Student: The target is a helix-turn-helix transcriptional regulator from Eubacteriales: MSPLSERLILLREQHRLPQRTVAEAIQITMRAYQRYEYGEREPQLSTVIALAKFYHISLDELVFGPKKSQVPPNGKDSL

The starting minibinder is: RKRRGGGDDEDEERRRSARRFLIRNLEELLREYGRYLDRADRRSLESIARELRRPDITAAELRRALHRLERVYLRARARYEEDRRRRRRRQ

The predicted pose of the binder on its target:
Amino acid sequence: MSPLSERLILLREQHRLPQRTVAEAIQITMRAYQRYEYGEREPQLSTVIALAKFYHISLDELVFGPKKSQVPPNGKDSL
Amino acid sequence: RKRRGGGDDEDEERRRSARRFLIRNLEELLREYGRYLDRADRRSLESIARELRRPDITAAELRRALHRLERVYLRARARYEEDRRRRRRRQ
């Protein structure tokens, strides 16, 4: 599983979206999108740009992950 | 041998993954859109490629390289789209 695949799953779950909705928004099939999330295929730059635009984040944040200063330490513990 | 710091491993993996992503997409850009790259674009890609070959390339340099690559791609794609529209008008 690549860091990018993990990012895609996390972003979609944070927005509470089904895979079909994301795939339709960037104009690819649901199967193609699923392969990106499962790490079976790496998306092209065009696809990553479209995803960043859909989520309203920078390409930087999508590829490298969110900047740590934006995540407040609210103490989500499993205790 | 023994390792220290779990956070270093995650950051290093992200850096390596981003580096591979950039290299792959730089090569595909040259292959697929080469006819739509002007001289300045090609020089930018050559500069990016040289930076990506450095084993000590930093995360900040990778972020900048990503931004530069994106700009070249968008320019090349725009030229490609414009060329396709001109061809359709000739028909």

How does it sit?

Tutor: Its first and third helices cover a largely hydrophobic patch. On helix 1, Phe21 lies against the target's Leu4, Glu42, Leu45, Val48 and Val63, and Asn25 hydrogen-bonds to the backbone of that leucine at 45. On helix 3, Leu66 meets target Leu59, Val63 and Phe64, while Arg63 forms a salt bridge with target Asp60. All structures and changes in binding here are computed, not measured.

Student: In the first round, could Leu69Phe give the binder a tighter hold?

Tutor: No, the predicted hold stays similar, so we keep the starting design. Either side chain at this helix 3 position rests on target Leu45, and the larger ring finds no new partner.

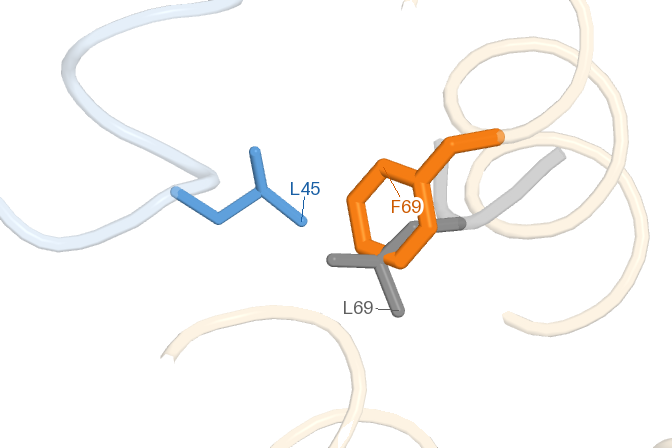
Leu69Phe beside target Leu45, with the old side chain gray, the new one orange and target residues blue. In every panel, a dashed line is a polar contact in that particular model; only those that persist from model to model count as bonds in the text.

Student: Is the effect of Ala18Lys on affinity positive, negative or null?

Tutor: Negative, by prediction. This helix 1 residue still touches target Phe64, but the binder shifts. A long, charged side chain probably fits poorly against that hydrophobic surface.

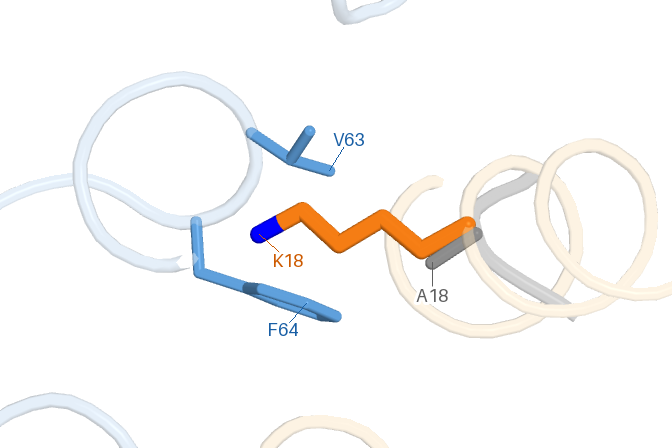
Ala18Lys near target Val63 and Phe64, with the old binder laid onto the new pose.

Student: Is Glu13Arg a gain or a loss for binding, in your view?

Tutor: A predicted gain, and it becomes the running best. On helix 1, the glutamate only grazed target Pro3. Arginine packs against it, hydrogen-bonds to the backbone of target Met1 and makes a salt bridge with target Glu6. That seems to outweigh the binder's Glu10 now lying near the same negative charge.

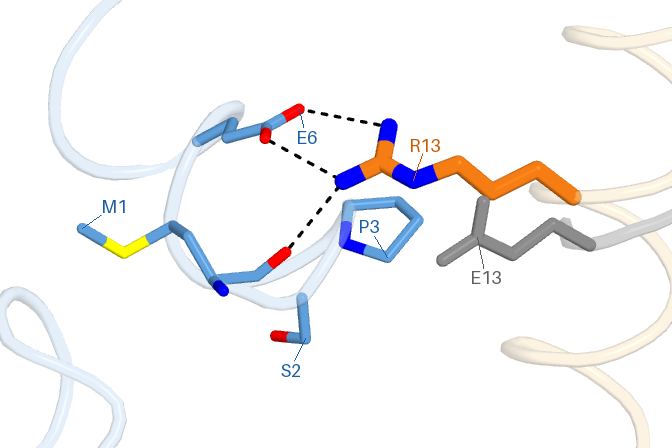
Glu13Arg with target Met1, Ser2, Pro3 and Glu6.

Student: Would Ser17Leu hurt the binder's grip?

Tutor: Yes, it is expected to weaken binding. Leucine touches target Pro3 as serine did, but Arg13, one helical turn away, loses its contacts with target Met1 and Pro3. The added bulk may crowd it out.

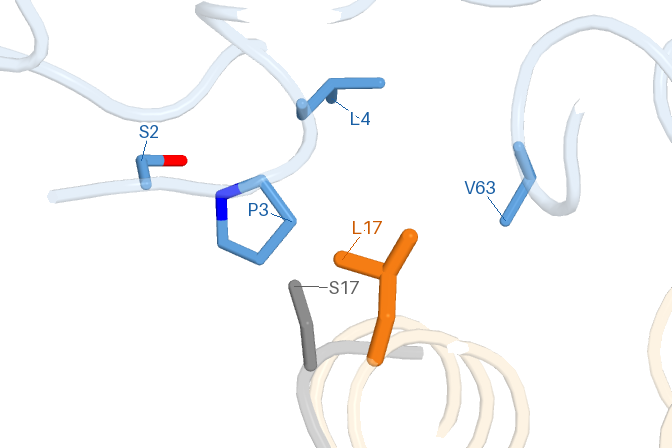
Ser17Leu with target Ser2, Pro3, Leu4 and Val63.

Student: I need a binder at least as good as the running best. Does Ser17Arg/Glu70Leu clear that bar?

Tutor: No, it is predicted to fall far short. Arg17 stays on target Pro3, and Arg13 loses the same contacts as before. On helix 3, residue 70 trades target Leu59 for Ile49. Crowding at 17 is again plausible, but either substitution could contribute.

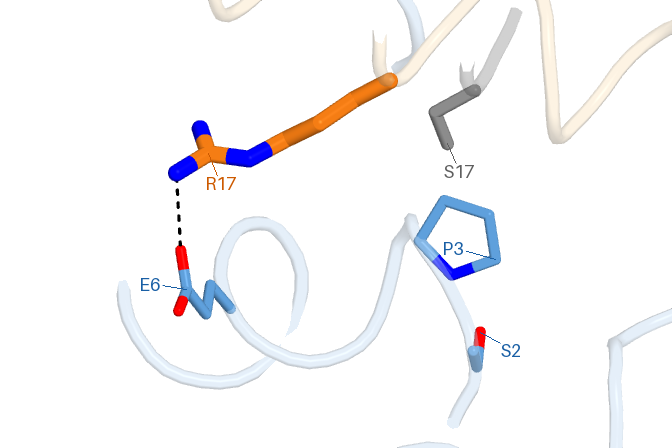
Ser17Arg with target Ser2, Pro3 and Glu6.

Student: Could Ala18Phe/Leu66Phe tighten the hold?

Tutor: No, the modelled hold is far looser, and the binder has no reliable placement. Both original residues touched target Phe64, so two added rings may overfill that area.

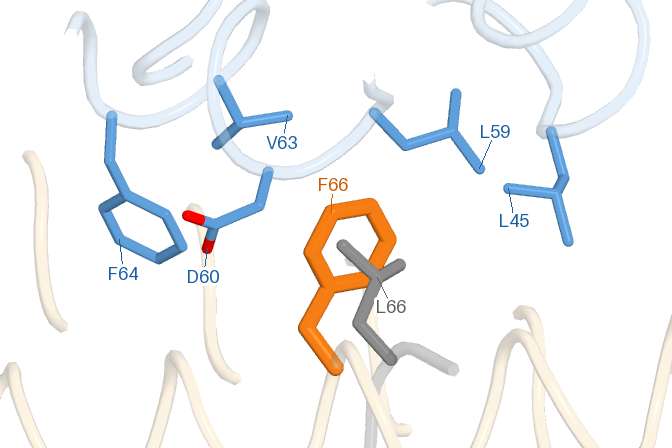
Leu66Phe with target Leu45, Leu59, Asp60, Val63 and Phe64.

Student: What effect does Arg63Asn have on affinity?

Tutor: A negative one is predicted. Asparagine still touches target Asp60 and Phe64, but being neutral it cannot keep the salt bridge to the aspartate, which likely explains the loss.

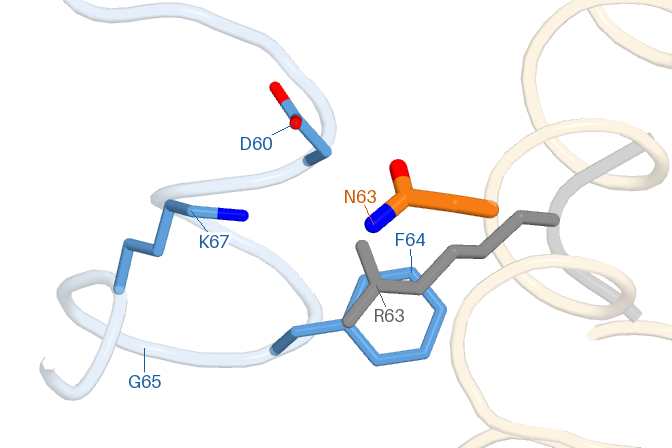
Arg63Asn with target Asp60, Phe64, Gly65 and Lys67.

Student: Would you call Arg14Pro/Arg63Met a gain or a loss?

Tutor: A computed loss. Methionine keeps target Phe64 but gives up Asp60. Residue 14 only brushes target Pro3 and Phe64 either way, though proline may distort helix 1, and Phe21 slips off target Leu4. The two effects cannot be separated.

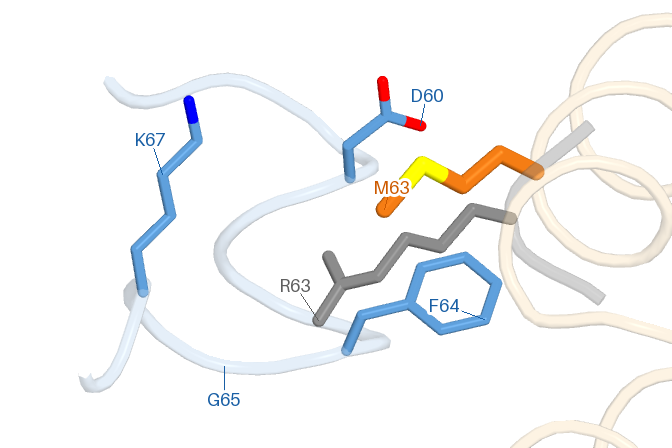
Arg63Met with target Asp60, Phe64, Gly65 and Lys67.

Student: Would Leu66Trp hurt the grip?

Tutor: Yes, predicted binding weakens greatly, and no dependable pose emerges. Leucine nestles among target Leu59, Val63 and Phe64, where tryptophan is probably too large.

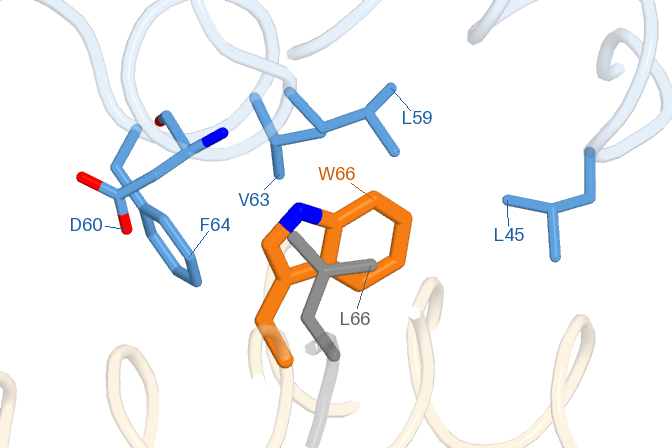
Leu66Trp with target Leu45, Leu59, Asp60, Val63 and Phe64.

Student: Does Leu62Tyr/Leu69Phe at least match the running best?

Tutor: No, it falls far short in the prediction, with the binder's position uncertain. These helix 3 leucines lay on target Phe64 and Leu45, respectively. Since Leu69Phe alone was tolerated earlier, suspicion falls on the bulkier, more polar Tyr62, or on the combination.

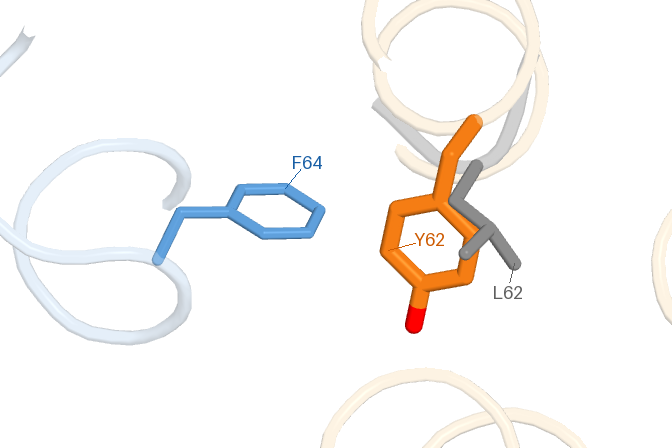
Leu62Tyr beside target Phe64.

Student: Could Asn25Gln give a tighter hold?

Tutor: No, the expected hold is similar, and Asn25 stays. Both amides touch target Gln44 and Leu45 and hydrogen-bond to the leucine's backbone. With glutamine, Phe21 picks up target Glu42, but it and Leu69 lose target Leu45.

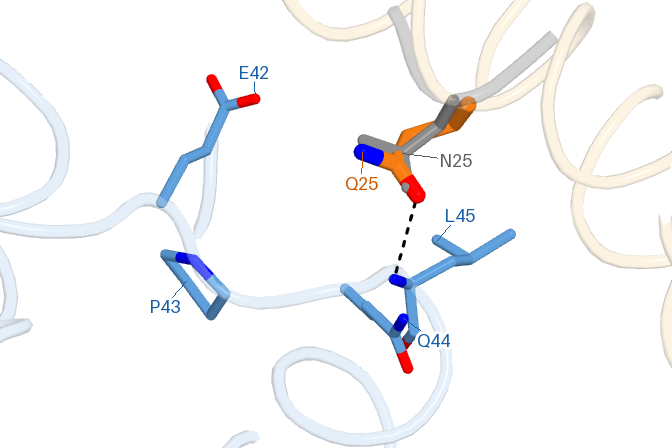
Asn25Gln with target Glu42, Pro43, Gln44 and Leu45.

Student: Is Arg13Gln positive, negative or null for affinity?

Tutor: Negative, as modelled. Glutamine hardly reaches target Pro3, and the bonds to target Met1 and Glu6 disappear. This suggests that arginine's reach and charge matter, beyond simply removing the original glutamate.

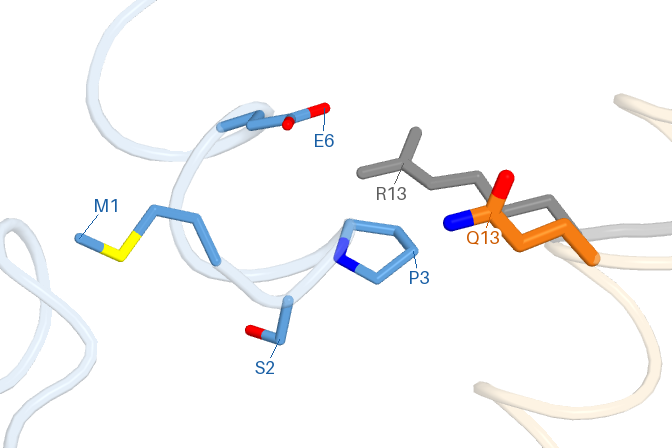
Arg13Gln with target Met1, Ser2, Pro3 and Glu6.

Student: And Glu28Arg, a gain or a loss?

Tutor: Seemingly a gain in predicted binding, making it the running best. This helix 1 residue still lies against target Gln44 but loses its hydrogen bond there, while Phe21 gains contact with target Glu42. The contacts do not clearly explain the improvement.

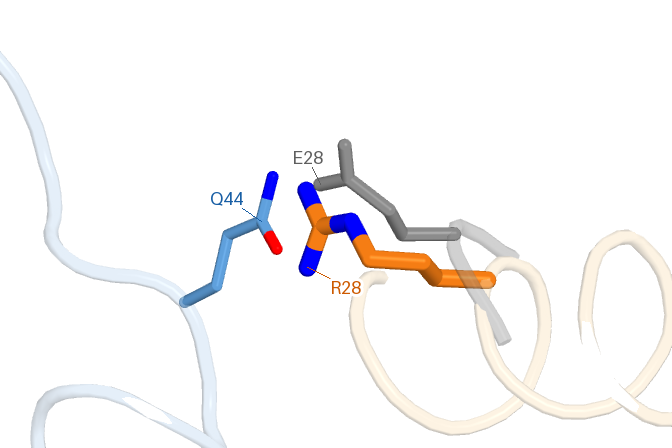
Glu28Arg beside target Gln44.

Student: Would Leu66Asn weaken the grip?

Tutor: Yes, the predicted drop is large. Asparagine keeps target Leu59 and Phe64 but loses Val63, which Phe21 now touches. A polar amide is presumably costly to bury here. Together with the tryptophan result, this suggests the site cares about both size and hydrophobicity.

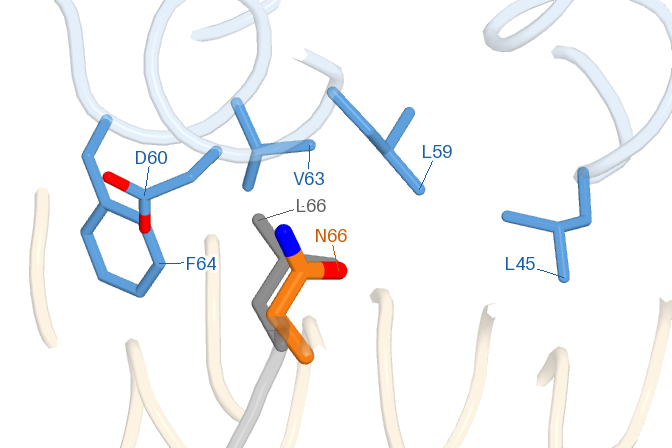
Leu66Asn with target Leu45, Leu59, Asp60, Val63 and Phe64.

Student: Does Arg14Leu/Tyr73Leu meet the bar set by the running best?

Tutor: Yes, it is predicted to surpass it, and both substitutions carry forward. Leu14 keeps target Pro3 but lacks arginine's hydrogen bond to the backbone of target Phe64. Leu73, on helix 3, keeps target Leu45 and Ser46 but loses Ile49. Meanwhile Phe21 reaches target Val63, and the binder's His67 hydrogen-bonds to target Asp60. The helices may settle better, though neither substitution can be credited alone.

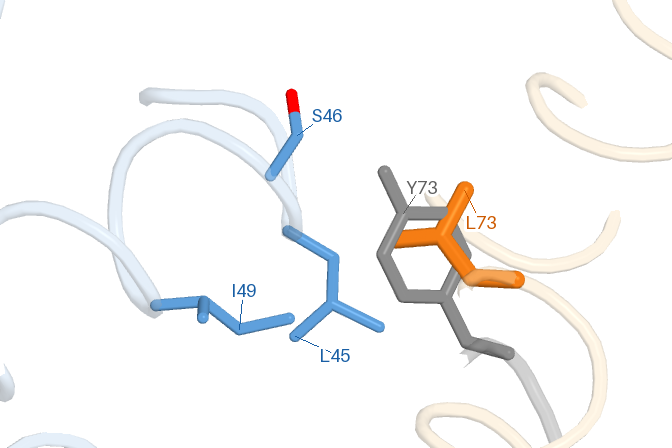
Tyr73Leu with target Leu45, Ser46 and Ile49.

Student: Could Arg63Tyr/Leu66Pro tighten the hold?

Tutor: No, the computed hold is much looser, with no trustworthy pose. Tyrosine cannot form the salt bridge to target Asp60, and proline both removes a central leucine and probably disrupts helix 3.

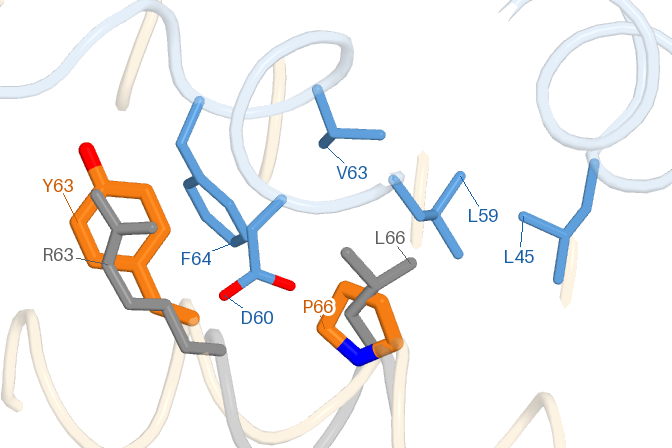
Arg63Tyr/Leu66Pro laid onto the earlier design's pose, with target Leu45, Leu59, Asp60, Val63 and Phe64.

Student: Is the effect of Asp11Arg/Ala18Val positive, negative or null?

Tutor: Positive in the prediction, so this becomes the running best. Residue 11, on helix 1, has no lasting target contact in either form. Valine adds target Val63 to alanine's contact with Phe64, and Leu14 now touches that ring too. Phe21 loses target Leu4 and Val63, and His67 loses its hydrogen bond. Valine plausibly fills a small hydrophobic gap, but the charge reversal at 11 may also contribute.

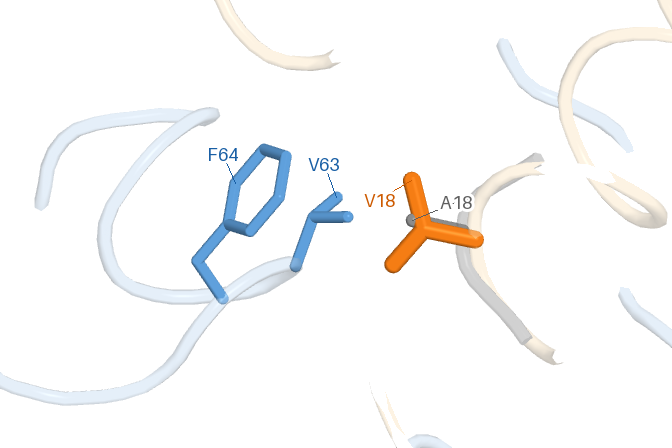
Ala18Val with target Val63 and Phe64.

Student: Which design is best overall?

Tutor: That one, which carries Asp11Arg/Glu13Arg/Arg14Leu/Ala18Val/Glu28Arg/Tyr73Leu. It is predicted to bind far better than the start, with a confidently modelled interface: RKRRGGGDDERERLRRSVRRFLIRNLERLLREYGRYLDRADRRSLESIARELRRPDITAAELRRALHRLERVLLRARARYEEDRRRRRRRQ

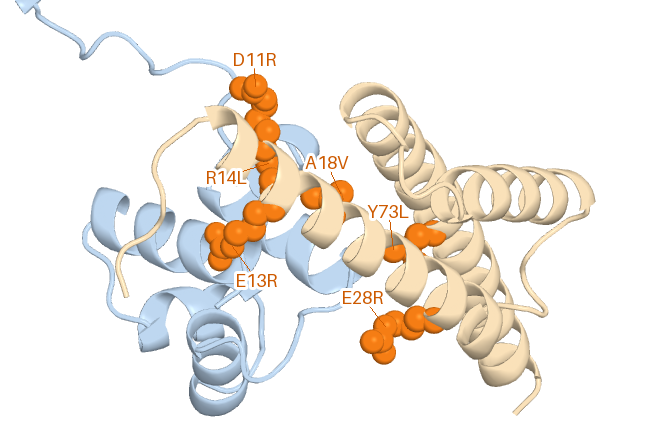
The final complex, with the target pale blue, the binder pale orange and side chains that differ from the start as orange spheres.

Student: So what does this target want from a binder?

Tutor: The predictions favor moderately sized hydrophobic side chains over the target's Leu59, Val63 and Phe64. Leu66 is central, supported by Leu62 and apparently Val18 and Leu14. Around target Leu45, the binder uses Phe21, leucine or phenylalanine at 69, Leu73, and an amide at 25 to bond with the backbone.

At the edges, they favor arginine at 13 for target Glu6 and at 63 for target Asp60. Arg28 also helps, for less obvious reasons, and Arg24 pairs with target Glu42 in the final model.

They argue against enlarging Ser17, putting lysine at 18, neutralizing 13 or 63, and placing a very bulky or polar residue at 66. Helix prolines and aromatic rings at 18 or 62 also look risky, though these appear only alongside other substitutions.